Nanobody substitutions against a gammaproteobacterial thiol-disulfide isomerase or thioredoxin

Target sequence: MVYPAPLLSGQKTLLAMTFACSALFSTQTMAEPELAPSLDLPTSEGRVSLADLRGKVVLVDFWASWCGPCRQSFPWMNTLQEKYQNQGLEVVAVNLDQEAEAAAAFLSAIPADFTVAYDPDGVTPEAYGVMGMPSAYLIDREGRIHSQHIGFHIDRIDNYEAEIQSLLQAEATSN

Starting nanobody: EVQLVESGGGVVQPGGSLRLSCVASRISISSLQMAWYRQTPGNQRDWLATILIDGRTFYADSVKGRFTVSRDNAKNTVYLQMNSLRPEDTALYYCRDLWNDYWGQGTLVTVSS

Folding the sequences together gives this model.
Amino acid sequence: MVYPAPLLSGQKTLLAMTFACSALFSTQTMAEPELAPSLDLPTSEGRVSLADLRGKVVLVDFWASWCGPCRQSFPWMNTLQEKYQNQGLEVVAVNLDQEAEAAAAFLSAIPADFTVAYDPDGVTPEAYGVMGMPSAYLIDREGRIHSQHIGFHIDRIDNYEAEIQSLLQAEATSN
Amino acid sequence: EVQLVESGGGVVQPGGSLRLSCVASRISISSLQMAWYRQTPGNQRDWLATILIDGRTFYADSVKGRFTVSRDNAKNTVYLQMNSLRPEDTALYYCRDLWNDYWGQGTLVTVSS
Repeated sequence: MVYPAPLLSGQKTLLAMTFACSALFSTQTMAEPELAPSLDLPTSEGRVSLADLRGKVVLVDFWASWCGPCRQSFPWMNTLQEKYQNQGLEVVAVNLDQEAEAAAAFLSAIPADFTVAYDPDGVTPEAYGVMGMPSAYLIDREGRIHSQHIGFHIDRIDNYEAEIQSLLQAEATSN
Repeated sequence: EVQLVESGGGVVQPGGSLRLSCVASRISISSLQMAWYRQTPGNQRDWLATILIDGRTFYADSVKGRFTVSRDNAKNTVYLQMNSLRPEDTALYYCRDLWNDYWGQGTLVTVSS
């Protein structure tokens, strides 16, 4: 089974593209979204697996206790989870702290109302091609990466929410 | 005012090495997430490498194994060690404070025979 450079593999196919005749890869906007790399990680209550979340829109967020902007994004993600959970949104925040006490201190100060998963070895962010913290990946109901956002920018949160709404609405009609 | 100033660019032959420096002023890199980018004419800036506060590093596939990002907090400086340089590495190289979105003005690297 061939894993991963999944975020990059499509880039090499050929030329680019592409296209149309096939052998592509040039570059593909509007191309089919790729499946997200697998995620199967411990949580405080057991484990979370992206495969078990098929059918939901998933916001995967990579964070650490030393991440200043993560202190701003957590309250926002709490509101998203509350607002959209019953429409099929699942927020999964993947912690990268190497020391569990640091993550616990952060969560004591800024509680998460969503799933927190732990990856101190950093295997998952490498598979996702994370460029920095925070990074978030919006994953559609078929498990494909729709978009990626690096950093947390308060002037863009309405756009992020609109993307989430679009995935929730579109997938509800095409079941 | 916060400044990031890159240096160390120059002309080098294919297969050669360069070390770029990015000196920050008015902001401490020890509490930041710092990255290197490069830009060729007519293209957007491409991400190359990031160094996190806890010292972990991430690299773009195009430079993995050839480039190394590091920092010296006492000198408030981030480095990019570039080895096995290729003509395709010719670009203007920038450092960036990813959290506050400050950029340096860039240092030019030319790889040519």

The site on this thioredoxin-type protein consists mostly of loops: Trp66 and its neighbours, Leu96 to Gln98, and Val130 to Met133, beside a helix carrying Pro125 and Glu126. The nanobody reaches it mainly through CDR2, with help from Gln33 in CDR1, framework Trp47 and Trp99 in CDR3. All structures and binding outcomes here are computed, not measured.

Numbering is sequential along each chain. Substitutions are always in the nanobody, and each mutant is compared with the baseline, meaning the best design so far.

1. Gln33Ser + Thr50Tyr + Trp99Met. Gln33 and Thr50 hydrogen-bond to the target backbone at Met133 and Met131, respectively. Trp99 also bonds to that Met133 backbone and lies against the target's Trp66, Cys67 and Pro69. Predicted affinity falls sharply, and no reliable complex emerges. Disturbing three backbone-bonding residues at once may be too much, though their effects cannot be separated.

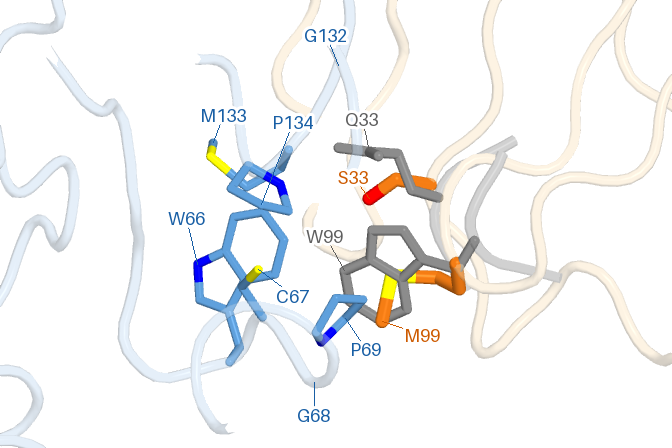
Trp99Met and Gln33Ser near the target's Trp66, Pro69 and Met133, with old side chains gray, new ones orange and target residues blue. In every panel, a dashed line is a polar contact in that particular model; only those that persist from model to model count as bonds in the text.

2. Arg56His + Phe58Leu + Leu98Phe. Arg56 bonds to the target backbone at Leu96 and Pro120 and touches Leu96 and Gln98. Phe58 covers the target's Pro125, Val130 and Met133, while Leu98 only grazes its Met131 and Gly132. This mutant ranks better and becomes the baseline. His56 keeps the Pro120 bond and adds one to the target's Gln98, Leu58 sits on Val130 and Met131, and Phe98 rests on Met131, Gly132 and Ile150. The ring plausibly fills a nonpolar patch that leucine hardly reached, but the credit belongs to the set.

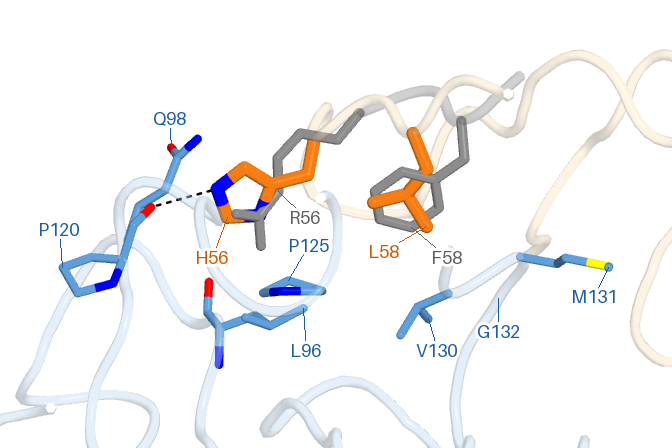
Arg56His and Phe58Leu with the target's Gln98, Pro120, Val130 and Met131.

3. Gln33Ile + Leu58Ile. Gln33 touches the target's Trp66, Gly132 and Met133 besides making its backbone bond, and Leu58 contacts Val130 and Met131. The pair is predicted to diminish binding greatly, leaving the docking uncertain. Isoleucine cannot replace the glutamine's hydrogen bond, and its branching near the backbone may fit poorly at 58.

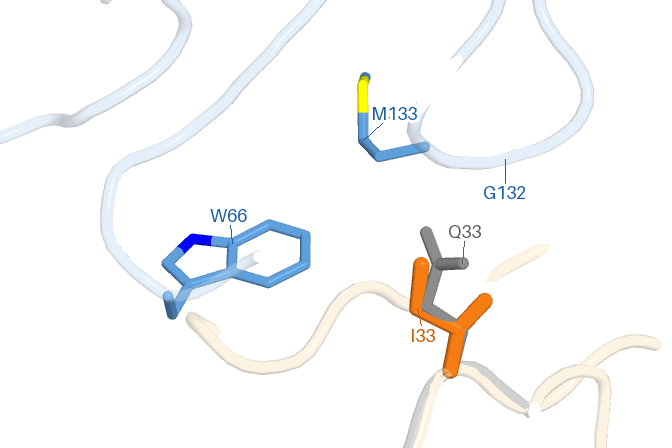
Gln33Ile overlaid on the baseline pose, by the target's Trp66, Gly132 and Met133.

4. Thr50Val + Tyr59His + Phe98Tyr. Thr50 bonds to the target's Met131 backbone, Tyr59 has no consistent contact, and Phe98 lies on Met131, Gly132 and Ile150. The combination is predicted to be neutral, so the baseline stays. Val50 touches Met131 without the bond, and the His59 backbone bonds to the target's Glu126. Tyr98 bonds to the target's Ser135 and its backbone at Gly132, Pro134 and Gly151. Meanwhile, Trp99 shifts from the target's Trp66 and Cys67 toward Pro134 and Gly151, giving up its Met133 bond. Gains and losses seem to cancel.

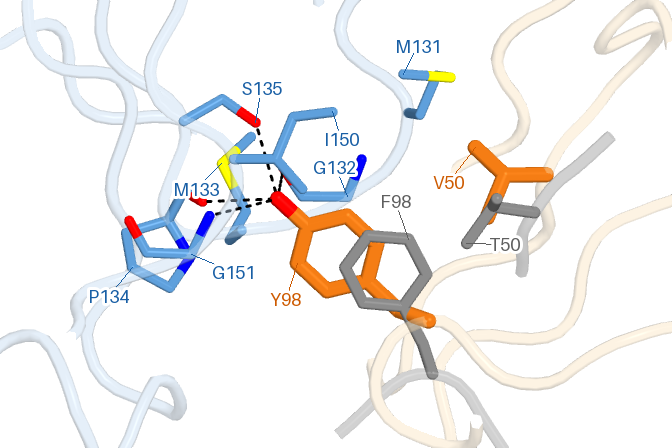
Phe98Tyr and Thr50Val with the target's Met131 to Ser135, Ile150 and Gly151.

5. Leu58Gln. The leucine rests on the target's Val130 and Met131. The mutant ranks far worse and cannot be placed with confidence. As a lone substitution this is informative: a polar amide of similar size seems a poor partner for two hydrophobic side chains.

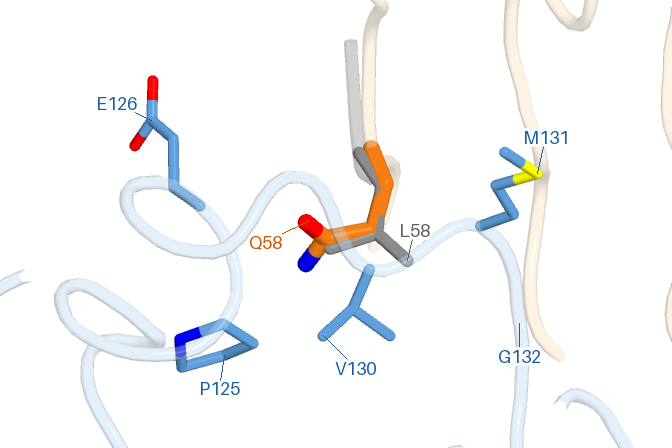
Leu58Gln near the target's Pro125, Val130 and Met131.

6. Ile53Val. Ile53 leans on the target's Trp66. Trimming it by one carbon is predicted to boost binding, and Val53 is carried forward. Valine touches the same tryptophan, so the contacts do not explain the gain; a slightly easier fit is one possibility.

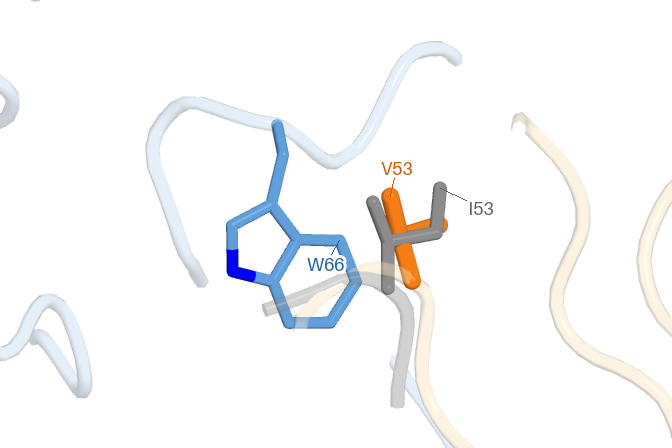
Ile53Val beside the target's Trp66.

7. Val53Ser. The valine's partner is the target's Trp66. Predicted affinity drops steeply, although serine still reaches the ring. A small polar side chain probably buries much less of the indole than valine or isoleucine does.

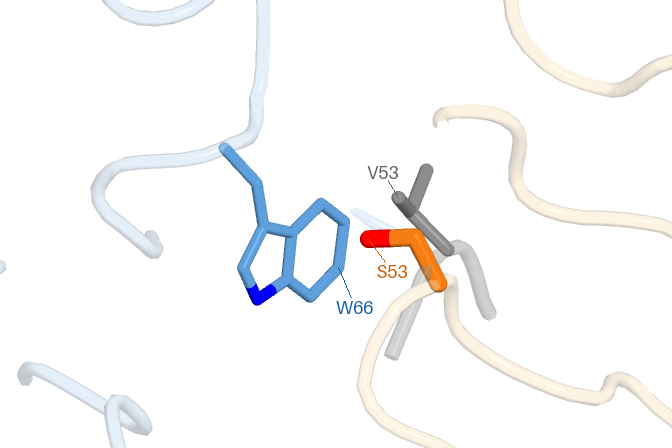
Val53Ser beside the target's Trp66.

8. Thr50Ile + Leu58Gly. Thr50 bonds to the backbone of the target's Met131, and Leu58 covers Val130 and Met131. The result is far inferior by the score, with no dependable binding geometry. Glycine removes the hydrophobic cover entirely, and isoleucine trades a hydroxyl for bulk. Since Val50 was tolerated in mutant 4, the missing bond is unlikely to be the whole explanation.

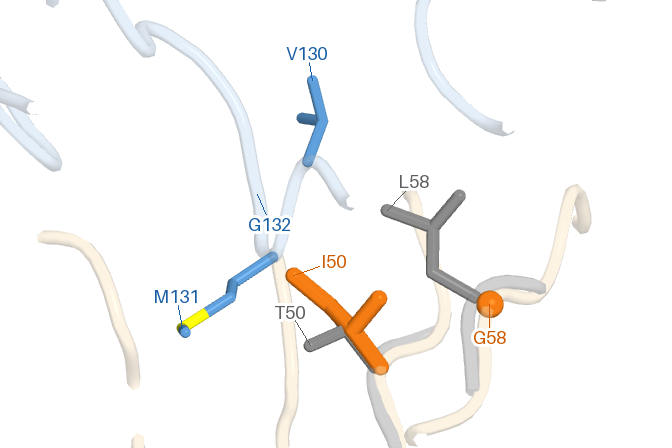
Leu58Gly and Thr50Ile overlaid on the baseline pose, by the target's Val130 to Gly132.

9. Leu52Trp + Phe98Leu. Leu52 contacts the target's Trp66, and Phe98 its Met131, Gly132 and Ile150. Together the substitutions are predicted to be strongly deleterious, and the complex is poorly defined. The starting design docked with Leu98, which makes crowding by Trp52 a reasonable suspect, though losing the phenyl ring may contribute.

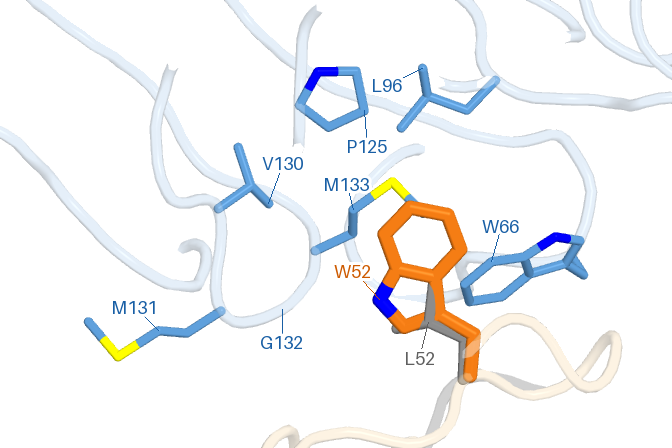
Leu52Trp among the target's Trp66, Leu96, Val130 and Met133.

10. Phe98Tyr. The ring lying on the target's Met131, Gly132 and Ile150 gains a hydroxyl, this time with no accompanying substitution. The mutant ranks worse. Tyr98 keeps Gly132 and Ile150 but loses Met131, and the nanobody's Gln33 no longer packs against Met133. The hydrogen bonds seen in mutant 4 do not appear, suggesting that they depend on context and that an unpartnered hydroxyl is a cost here.

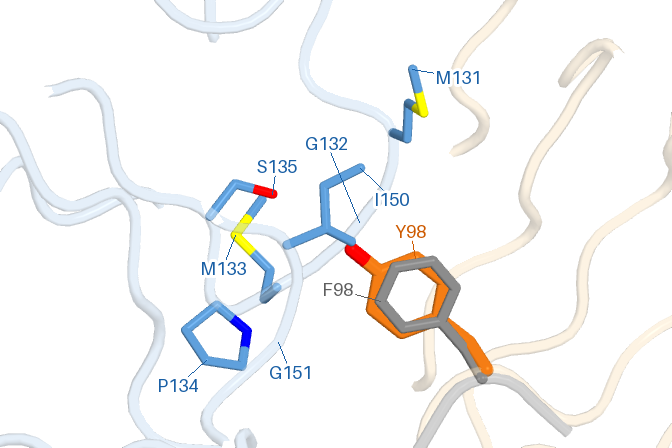
Phe98Tyr with the target's Met131, Gly132 and Ile150.

11. Thr50Leu + Leu52Lys + Asp54Leu. Thr50 bonds to the target's Met131 backbone, while Leu52 and Asp54 both touch its Trp66, the aspartate also through a hydrogen bond. Predicted affinity falls a long way, with no trustworthy pose. Two hydrogen-bonding side chains disappear and a charge replaces a hydrophobic contact, any of which could matter.

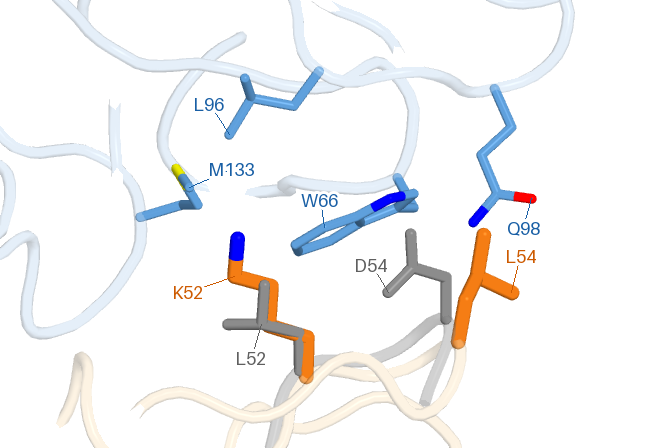
Leu52Lys and Asp54Leu overlaid on the baseline pose, near the target's Trp66, Leu96 and Met133.

12. Thr50Pro + Leu52Ile. The original residues engage the target's Met131 backbone and Trp66, respectively. This mutant ranks much worse, and its placement is unresolved. Proline may distort the strand leading into CDR2, so the result says little about Ile52 alone.

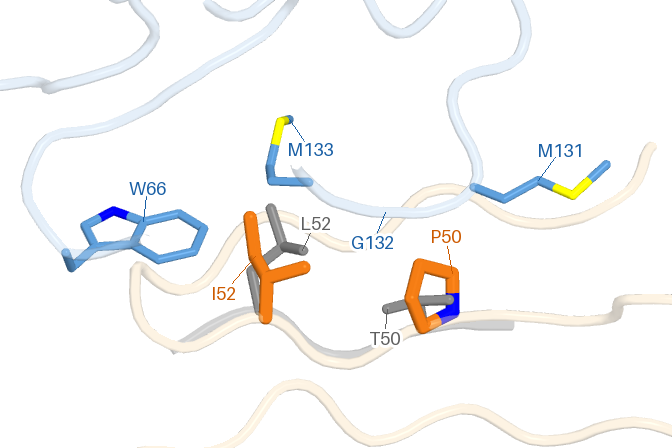
Leu52Ile and Thr50Pro overlaid on the baseline pose, by the target's Trp66 and Met131 to Met133.

13. Gln33Leu + Val53Phe. Gln33 lies against the target's Gly132 and Met133, bonding to the latter's backbone, and Val53 touches Trp66. The pair is predicted to diminish binding severely, and no convincing complex forms. Leucine forfeits the bond, while phenylalanine may be too large for the space beside the tryptophan.

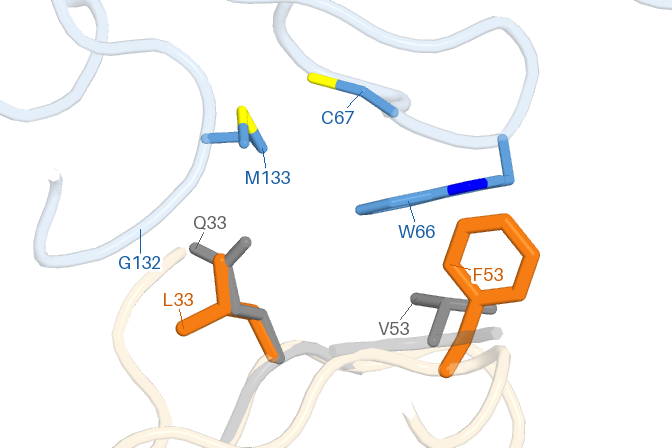
Gln33Leu and Val53Phe overlaid on the baseline pose, near the target's Trp66, Gly132 and Met133.

14. Val53Trp + Leu58Val. Val53 meets the target's Trp66, and Leu58 its Val130 and Met131. By the score the mutant is far inferior, and it lacks a settled pose. Tryptophan could overfill one site, or valine could fall short at the other.

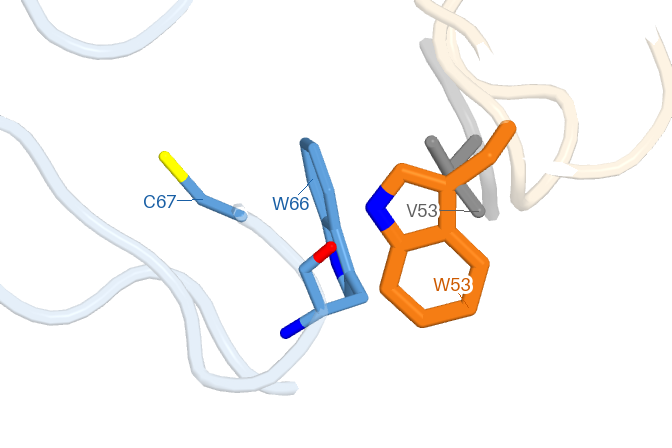
Val53Trp overlaid on the baseline pose, by the target's Trp66 and Cys67.

15. His56Leu + Asn100Asp. His56 touches and hydrogen-bonds to the target's Gln98, whereas Asn100 has no lasting contact. The pair is predicted to be beneficial and becomes the baseline. Leu56 settles on the target's Leu96 and Gly122, and Asp100 still has no steady partner. Elsewhere, the nanobody's Leu52 gains Met133, Gln33 exchanges Gly132 for Trp66, and Trp99 leaves Trp66 and Cys67. Asp54 also comes close to the target's like-charged Asp97. The new hydrophobic packing at 56 is the likelier cause, but an indirect effect of Asp100 remains possible.

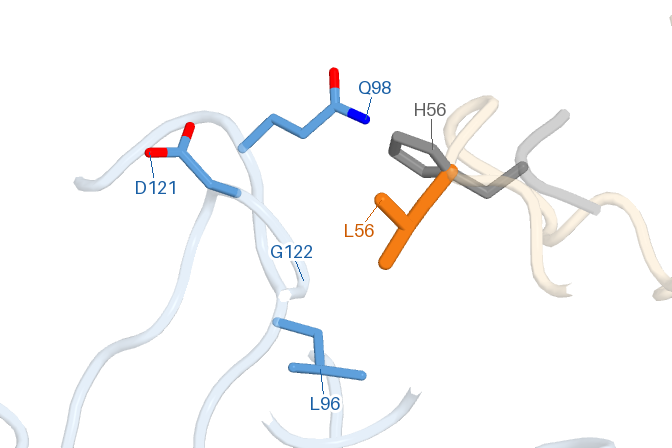
His56Leu with the target's Leu96, Gln98 and Gly122.

16. Leu52Arg + Gly55Asp. Leu52 contacts the target's Trp66 and Met133, and Gly55 just brushes its Gln98. Predicted affinity plunges, and the docking becomes unreliable. Arginine brings charge to a nonpolar spot, while aspartate may strain the CDR2 turn or add repulsion near the target's Asp97.

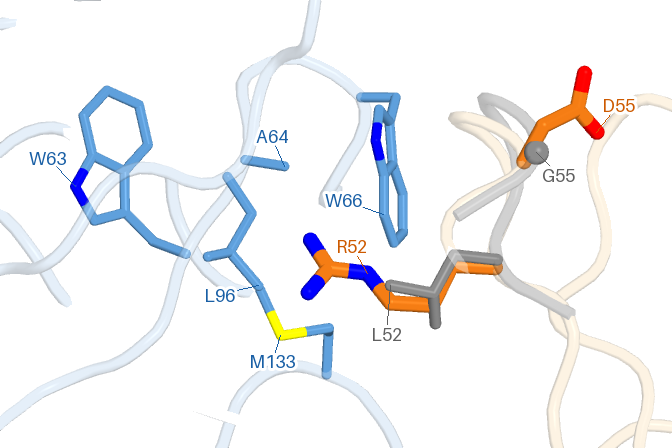
Leu52Arg and Gly55Asp overlaid on the baseline pose, near the target's Trp66, Leu96 and Met133.

The best design is mutant 15, which ranks far better than the start and has a confidently predicted interface. Relative to the starting nanobody it carries Ile53Val + Arg56Leu + Phe58Leu + Leu98Phe + Asn100Asp.

Final nanobody: EVQLVESGGGVVQPGGSLRLSCVASRISISSLQMAWYRQTPGNQRDWLATILVDGLTLYADSVKGRFTVSRDNAKNTVYLQMNSLRPEDTALYYCRDFWDDYWGQGTLVTVSS

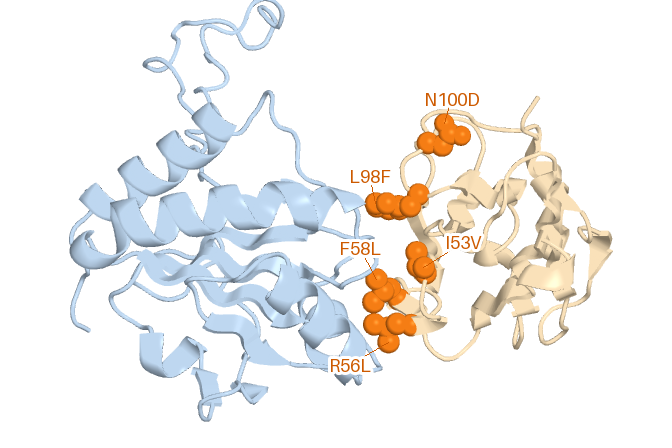
The whole final complex, with the target pale blue, the nanobody pale orange and side chains that differ from the start as orange spheres.

For this target, the predictions favor well-fitted hydrophobic side chains around a few hydrogen bonds. The target's Trp66 is met by the nanobody's Leu52, a compact Val53 and a hydrogen-bonding Asp54. Its Val130 to Met133 stretch takes nonpolar cover from Trp47, Leu58 and Phe98, plus backbone bonds from Gln33, Thr50 and Trp99. Phe98 and Trp99 also reach the target's Ile150, Leu56 covers its Leu96, and framework Lys64 forms a salt bridge with its Glu126.

The clearest things to avoid, each tested alone, are serine at nanobody position 53, glutamine at 58 and, less severely, tyrosine at 98. The predictions also disfavor replacing Gln33 or Leu52, putting large aromatics at 53, and using proline or bulkier residues at 50, although that evidence comes only from combined substitutions.